An arginine projects from an exposed β-strand of the target, an archaeal coenzyme Q-binding protein COQ10 START domain-containing protein. That strand and the helices beside it form the site for a 64-residue minibinder. All structures and binding effects described here are computed, and none is measured.

Target sequence: MATYTRRTRVAAPLSEVWEFHSKISGLEALTPEWMNLDVVDVRGPDGEPDPEELVTGSKVRMSMRPLGVGPAQRWTSHIVERECEDGAAVFRDEMIGGPFRKWVHTHQFYADGDETLVEDRLEYELPGGPLGRAASPAAVVGFEPMFRYRHRKTKELLE

Starting binder sequence: MKKLLYRERFDKGILILEYEDGNVTTIVEAEDGGEYAEVEFTVPAEYLNFSLKDIAALVELFDR

Modelled complex:
Amino acid sequence: MATYTRRTRVAAPLSEVWEFHSKISGLEALTPEWMNLDVVDVRGPDGEPDPEELVTGSKVRMSMRPLGVGPAQRWTSHIVERECEDGAAVFRDEMIGGPFRKWVHTHQFYADGDETLVEDRLEYELPGGPLGRAASPAAVVGFEPMFRYRHRKTKELLE
Amino acid sequence: MKKLLYRERFDKGILILEYEDGNVTTIVEAEDGGEYAEVEFTVPAEYLNFSLKDIAALVELFDR
């Protein structure tokens, strides 16, 4: 198993950061253009189209074509946890039908006065057993710039 | 038992390779201006083909 983690501090209150990250428009805004993200379909837990918020049970069908090269990669992002309590919030999604055997992405937010500590944690596994595990470092080449952009953009939009 | 195979400090962080029970774990941590990044992955030693070039590329990725 492999993990990737990135943390930053955003000079904005938890409520603003959380609200922004709870919407599909936030996902689109925080994805670099070179990923060529296409959100194909968004469903709530009861199958209702275009929910206002991505609550637990929501499914987002999406496609990416990084740098516009090669075949489009398609999957469904399944929201498996969404909680907001006094001073902390968490949002967790898993991948259905995509290129990873395991993908668990935890978005964690902690209030720190009028600022927010933001953490993205990714637990991932490529298919192919030991050979897939040996290829895990190659995925980091994509993760680091993508999440760096995500954190930088969050600050740009909300600070 | 864990055995340290390699360690490199760079400007913003550290890269560590550790051996345990036929596996090598790679850990890279970096911090810059209040931002933190980390990766950890474990590969069977027989499948690890890290050259010095590969280590340098990983360091450069996190030292930006």

The arginine, target Arg6, forms a salt bridge with binder Glu35. The binder's fourth strand pairs with the target backbone at Thr3, Thr5 and Arg7, while its helix lies along the target surface from Pro130 to Arg148. Each trial makes replacements in the baseline, the best binder so far.

Trial 1 is p.Tyr36Phe + p.Tyr47His + p.Leu58Met. On the binder strand, Tyr36 pairs with target Arg7; on the helix, Tyr47 rests on target Pro130 and Leu131, and Leu58 grazes target Val140. The set is predicted to be about neutral, and the baseline stays. Phe36 keeps the Arg7 contacts, suggesting that the hydroxyl is dispensable. His47 loses Leu131 while Met58 reaches target Pro137, so small effects may cancel.

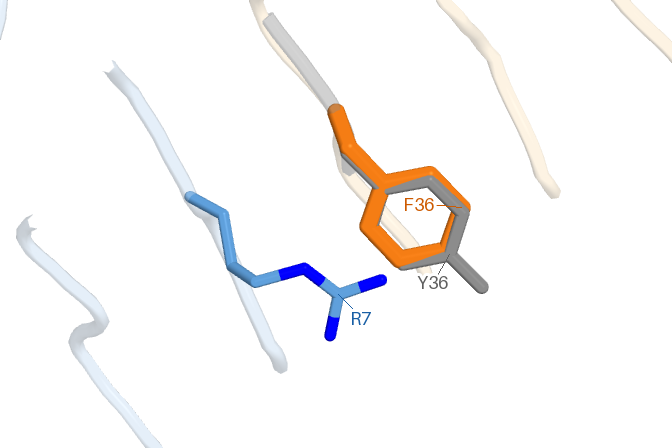
Replacement p.Tyr36Phe beside target Arg7, with the old side chain gray, the new one orange and target residues blue. Each close-up shows one of several predicted models, with close polar atoms joined by dashes; the discussion ignores those that don't recur across predictions.

Trial 2, p.Glu35Leu + p.Leu61Pro, changes the salt-bridge partner of target Arg6 and a helix leucine that touches target Val140 and Glu144 and hydrogen-bonds through its backbone to Arg148. Computed binding goes down sharply, and no reliable bound arrangement emerges. Leucine cannot form the ion pair and proline tends to disrupt helices, so either could be responsible.

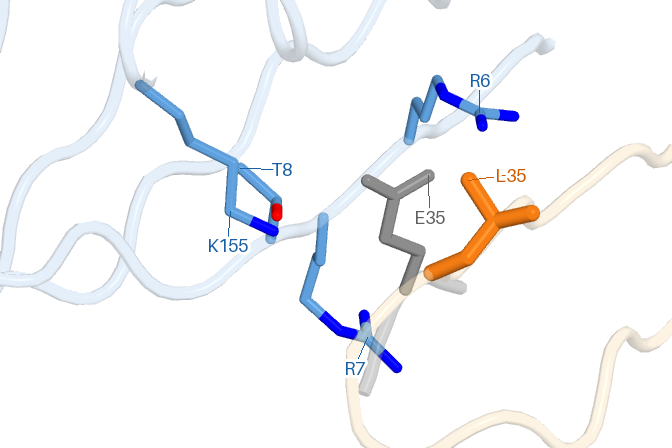
Replacement p.Glu35Leu, laid onto the baseline pose, near target Arg6 and Lys155.

Trial 3 applies p.Glu35Gln + p.Tyr36Ala to the strand neighbors that engage target Arg6 and Arg7. The variant is predicted to bind far worse, and its position on the target is uncertain. Alanine can still make backbone hydrogen bonds, so the likelier costs are the missing ring, the missing charge at position 35, or both.

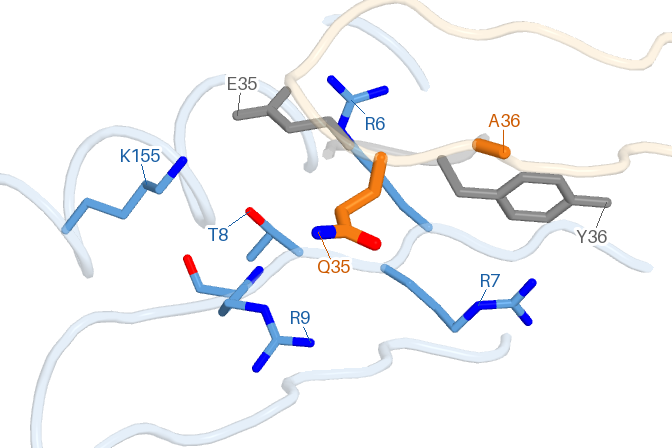
Replacements p.Glu35Gln + p.Tyr36Ala, laid onto the baseline pose, near target Arg6, Arg7 and Lys155.

Trial 4 is p.Tyr36Glu + p.Thr42Phe. Tyr36 lies against target Arg7, and Thr42, farther along the strand, only brushes target Met1 and Arg133. The pair is computed to be highly unfavorable, leaving no trustworthy contacts to read. A glutamate near an arginine looks attractive, but it may substitute poorly for aromatic packing; the bulk of Phe42 is another possible cause.

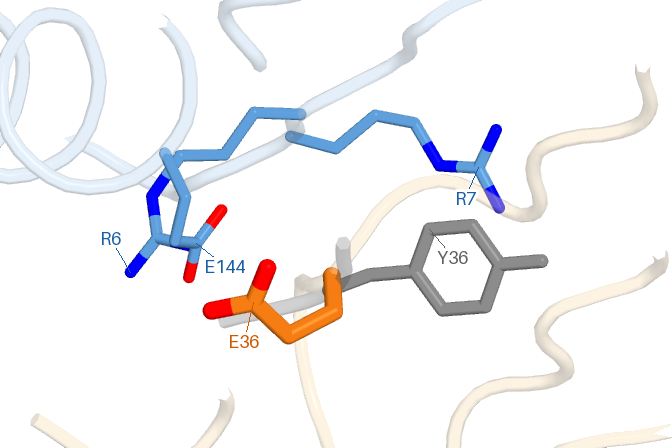
Replacement p.Tyr36Glu, laid onto the baseline pose, with target Arg6, Arg7 and Glu144.

Trial 5 combines p.Glu38Ile + p.Thr42Asp + p.Val43Phe. Glu38 pairs with the backbone of target Thr5, Thr42 sits at the interface margin, and Val43 meets target Ala134. The combination is predicted to diminish binding greatly. With no dependable model of the complex, crowding by Phe43 is only one candidate explanation.

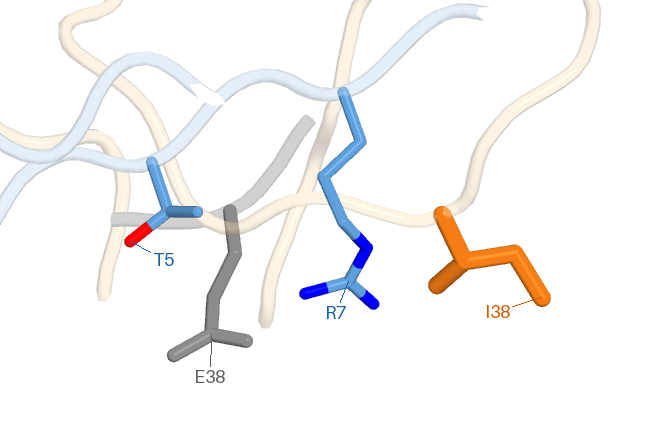
Replacement p.Glu38Ile, laid onto the baseline pose, beside target Thr5 and Arg7.

Trial 6 is p.Phe41Asn + p.Val43Gln. On the binder strand, Phe41 nestles against target Ala2 and Pro137, and Val43 against target Ala134. The pair is predicted to be strongly deleterious, and the binder finds no well-defined placement. Both new amides probably pay to shed water against nonpolar side chains that offer no hydrogen bonds in return.

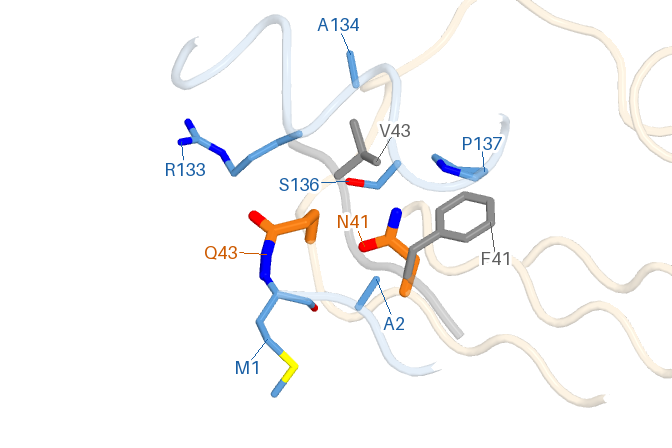
Replacements p.Phe41Asn + p.Val43Gln near target Ala2, Ala134 and Pro137.

Trial 7 makes p.Tyr36Phe + p.Pro44Val + p.Tyr47Phe. Tyr36 contacts target Arg7, Pro44 skims target Pro130 and Arg133 from the strand's end, and Tyr47 covers target Pro130 and Leu131. Computed binding goes down steeply, with the complex unresolved. Since Phe36 is tolerated in trial 1, suspicion falls on the valine at position 44 or the lost hydroxyl at position 47.

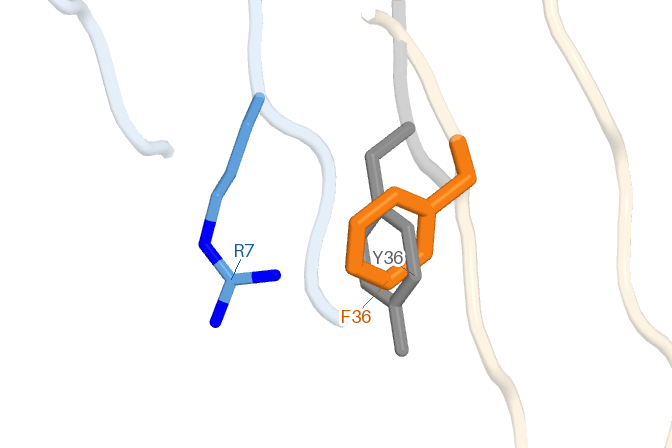
Replacement p.Tyr36Phe next to target Arg7.

Trial 8 is p.Val43Ile + p.Asp54Leu. Val43 touches target Ala134, whereas Asp54, on the helix, has no lasting target contact. The variant is predicted to bind better and becomes the baseline. Ile43 keeps Ala134, which binder Tyr47 and Phe50 now also reach, and Leu54 settles on target Ala135, Pro137 and Ala138. Covering this nonpolar patch with leucine plausibly explains the gain, though the replacements are not tested separately.

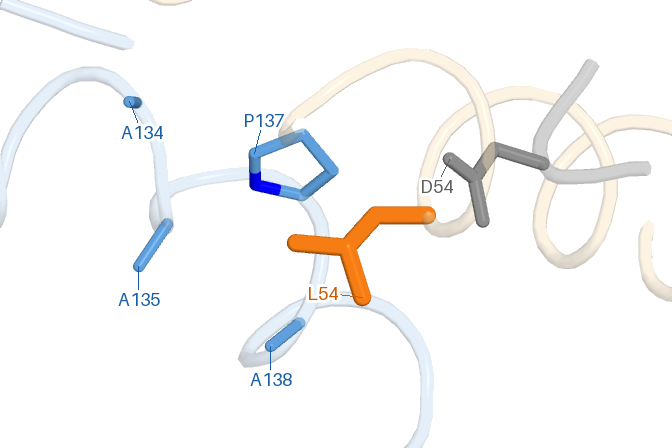
Replacement p.Asp54Leu, with the old binder laid onto the new pose, near target Ala135, Pro137 and Ala138.

Trial 9, p.Tyr47Asn + p.Leu61Lys, alters both ends of the binder helix. Tyr47 currently contacts target Pro130, Leu131 and Ala134, and Leu61 contacts target Val141 and Glu144. The pair is computed to be very unfavorable. Asn47 retains only Ala134, and Lys61 holds no stable contact despite the nearby glutamate. Lost hydrophobic packing is the likely cost.

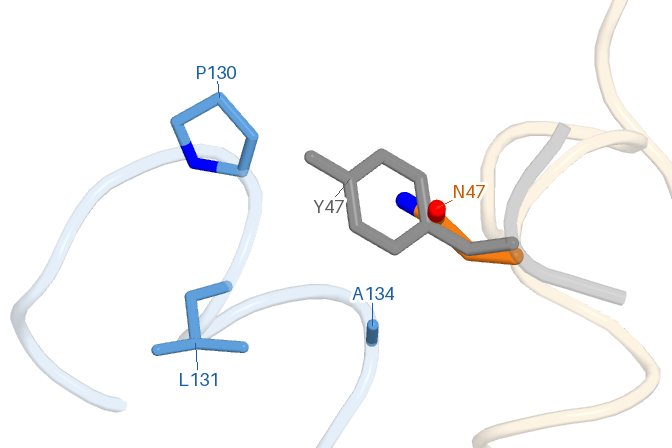
Replacement p.Tyr47Asn with target Pro130, Leu131 and Ala134.

Trial 10 is p.Glu35Trp + p.Phe50Arg + p.Leu58Phe. In this baseline Glu35 forms salt bridges with target Arg6 and Lys155; on the helix, Phe50 covers target Ala134 and Ala135, and Leu58 covers target Pro137 and Val140. The variant is predicted to bind much worse and cannot be placed reliably. Lost ion pairs, a charge over alanines and crowding at position 58 could each contribute.

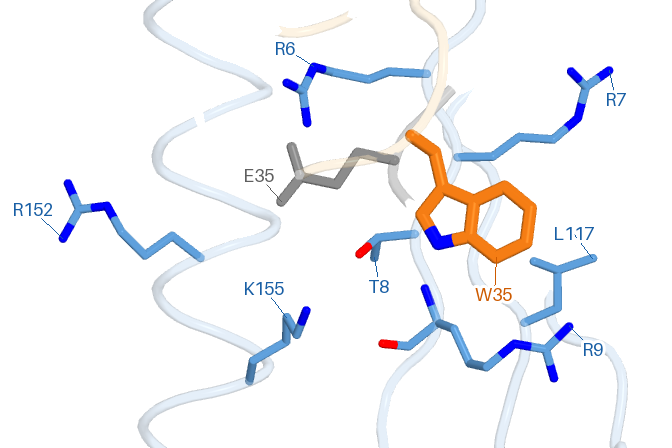
Replacement p.Glu35Trp near target Arg6, Arg152 and Lys155.

Trial 11, p.Glu35Asp + p.Phe62Val, shortens the acid that pairs with target Arg6 and Lys155 and changes the helix residue lying against target Tyr4, Val140 and Glu144. It is predicted to be strongly deleterious. Asp35 preserves both salt bridges and adds a hydrogen bond to target Thr8, while Val62 scarcely reaches target Val141. This points to the missing ring as the likelier cause.

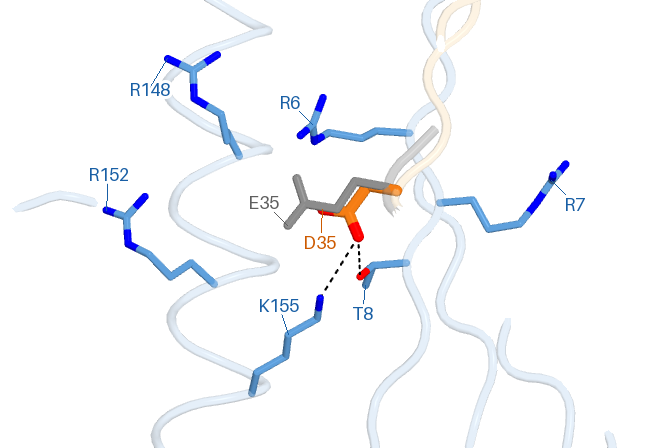
Replacement p.Glu35Asp near target Arg6, Thr8 and Lys155.

Trial 12 is p.Pro44Glu + p.Lys53Pro. Pro44 now leans on target Pro130, and helix residue Lys53 makes no persistent target contact. The pair is predicted to boost binding and is carried forward. Glu44 keeps the Pro130 contact and forms a salt bridge with target Arg133, a plausible source of the gain. Pro53 stays off the target, so contacts do not explain any part it plays.

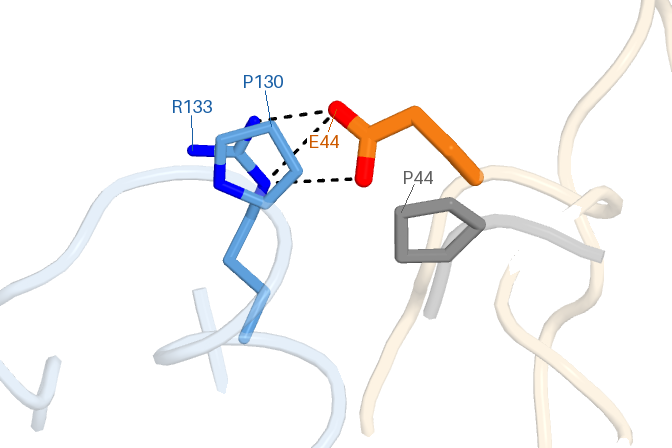
Replacement p.Pro44Glu beside target Pro130 and Arg133.

Trial 13 makes p.Val28Ile + p.Val39Trp + p.Leu58Val. Val28, on the binder's third strand, lies outside the interface, while Val39 on the pairing strand and Leu58 on the helix both touch target Val140. Computed binding goes up, and all three replacements enter the baseline. Trp39 spans target Tyr4, Pro137 and Val140 and hydrogen-bonds to target Tyr124. Val58 contacts Pro137 and Val140, and Ile28 remains uninvolved. The indole probably fills space between the target's strand and helix, perhaps helped by the smaller residue at position 58.

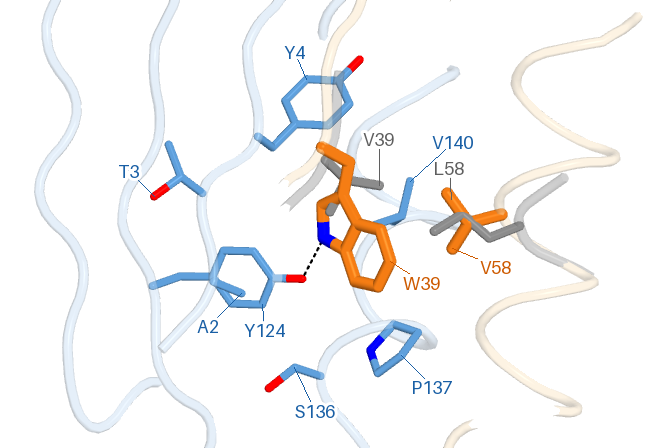
Replacements p.Val39Trp + p.Leu58Val among target Tyr4, Tyr124, Pro137 and Val140.

Trial 14 is p.Glu35Phe + p.Ala37His. Here Glu35 hydrogen-bonds to target Thr8 and pairs with target Lys155, while Ala37 lightly touches target Thr5 and Arg6. The replacements are predicted to diminish binding severely. Phe35 lies along target Arg7, Thr8 and Arg9, and His37 meets Arg6, but binder Tyr36 loses its backbone bond to Arg7 and Trp39 loses target Tyr124 and Pro137. The added bulk appears to unseat the strand.

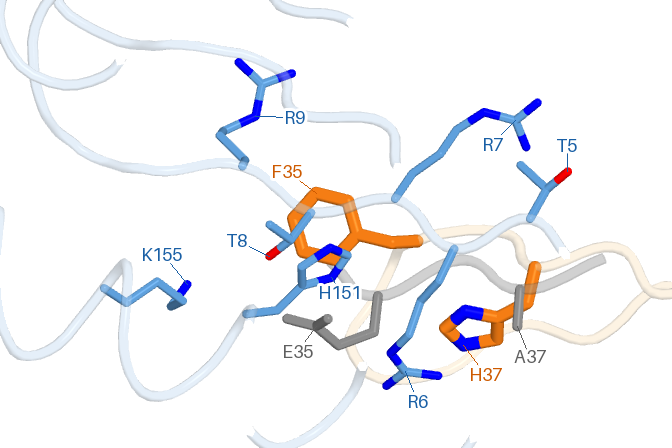
Replacements p.Glu35Phe + p.Ala37His along target Thr5 to Arg9, with Lys155.

Trial 15 applies p.Tyr36Trp + p.Glu40Tyr + p.Phe50Trp. Tyr36 and Glu40 pair with target Arg7 and Thr3, and Phe50 covers target Ala134 and Ala135. The set is computed to be highly unfavorable. Both backbone pairings survive, Tyr40 adds packing against target Met1 and Thr3, and Trp50 reaches target Leu131. However, binder Trp39 again loses target Tyr124 and Pro137, suggesting that the extra surface contact comes at the expense of the central fit.

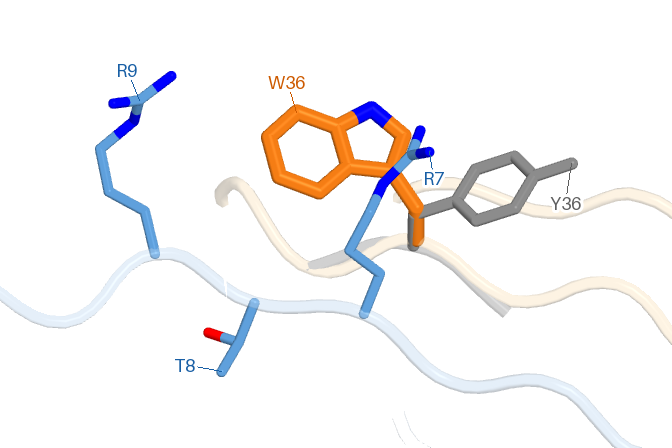
Replacement p.Tyr36Trp beside target Arg7, Thr8 and Arg9.

Trial 16 is p.Glu44Ala + p.Phe62Trp. Glu44 holds the salt bridge to target Arg133, and Phe62 rests on target Tyr4 and Glu144. The variant is predicted to bind worse. Ala44 no longer engages the target, whereas Trp62 keeps the packing and adds a hydrogen bond to Glu144. Losing Arg133 may outweigh both that bond and a restored salt bridge between binder Glu35 and target Arg6.

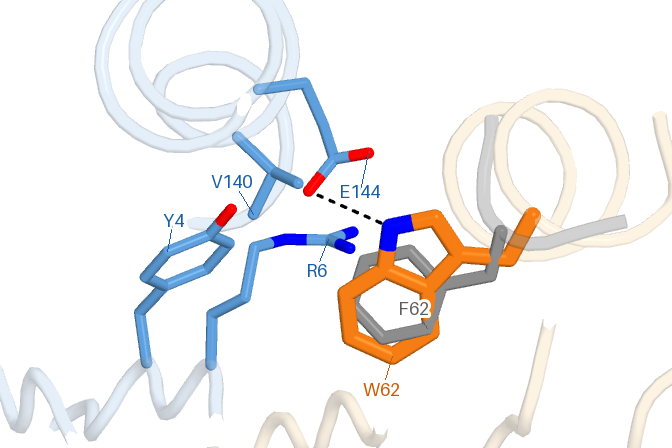
Replacement p.Phe62Trp with target Tyr4, Arg6, Val140 and Glu144.

Trial 17 combines p.Gly34Ser + p.Leu54Trp. Gly34, in the loop before the pairing strand, brushes target Arg7, Thr8 and Arg9, and Leu54 sits on target Ala135 and Pro137. Computed binding goes down heavily, with no credible bound arrangement. Tryptophan may be too large for this patch, or the loop may need glycine's flexibility.

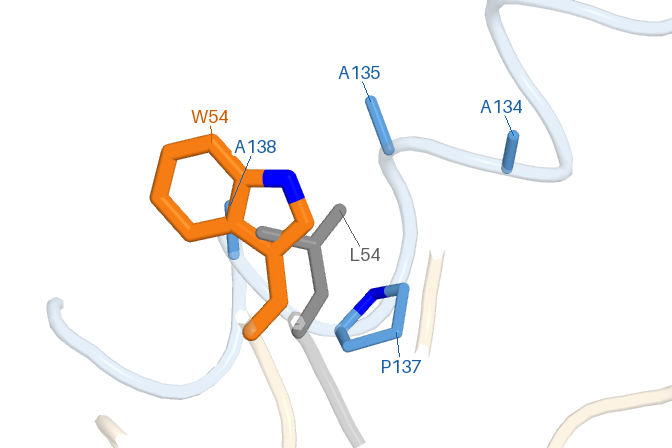
Replacement p.Leu54Trp near target Ala134, Ala135, Pro137 and Ala138.

The best design overall comes from trial 13 and carries p.Val28Ile + p.Val39Trp + p.Val43Ile + p.Pro44Glu + p.Lys53Pro + p.Asp54Leu + p.Leu58Val. It is predicted to bind far better than the starting binder, and its interface is modelled with confidence.

Final binder sequence: MKKLLYRERFDKGILILEYEDGNVTTIIEAEDGGEYAEWEFTIEAEYLNFSLPLIAAVVELFDR

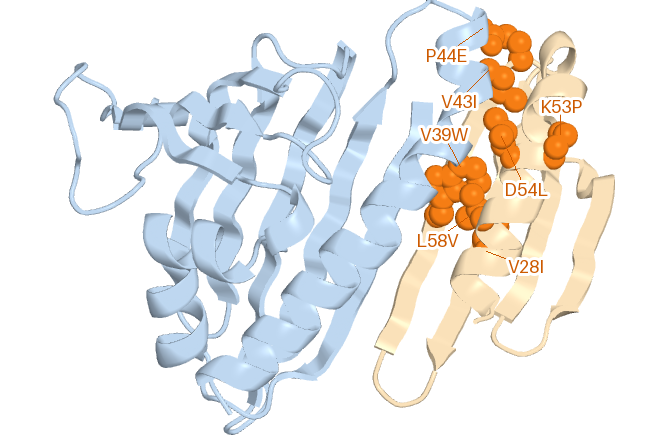
The whole final complex, with the target pale blue, the binder pale orange and side chains that differ from the start as orange spheres.

The predictions favor a binder strand whose positions 36, 38, 40 and 42 pair with the backbone of target Arg7, Thr5, Thr3 and Met1. They favor an acid at each end, at position 35 near target Lys155 and at position 44 near target Arg133. In between, the preferred side chains are tyrosine or phenylalanine at 36, tryptophan at 39 reaching target Tyr4 and Tyr124, phenylalanine at 41 and an aliphatic residue at 43. On the binder helix, they favor aromatic rings at 47, 50 and 62 and medium-sized aliphatic residues at 54, 58 and 61, covering the largely nonpolar target surface from Pro130 to Glu144.

The predictions disfavor polar or charged residues on that nonpolar face, loss of either acid, a small residue at 62, and added bulk that shifts the strand or Trp39, even when it creates new contacts. Because every trial changes several residues, each single-position preference remains an inference.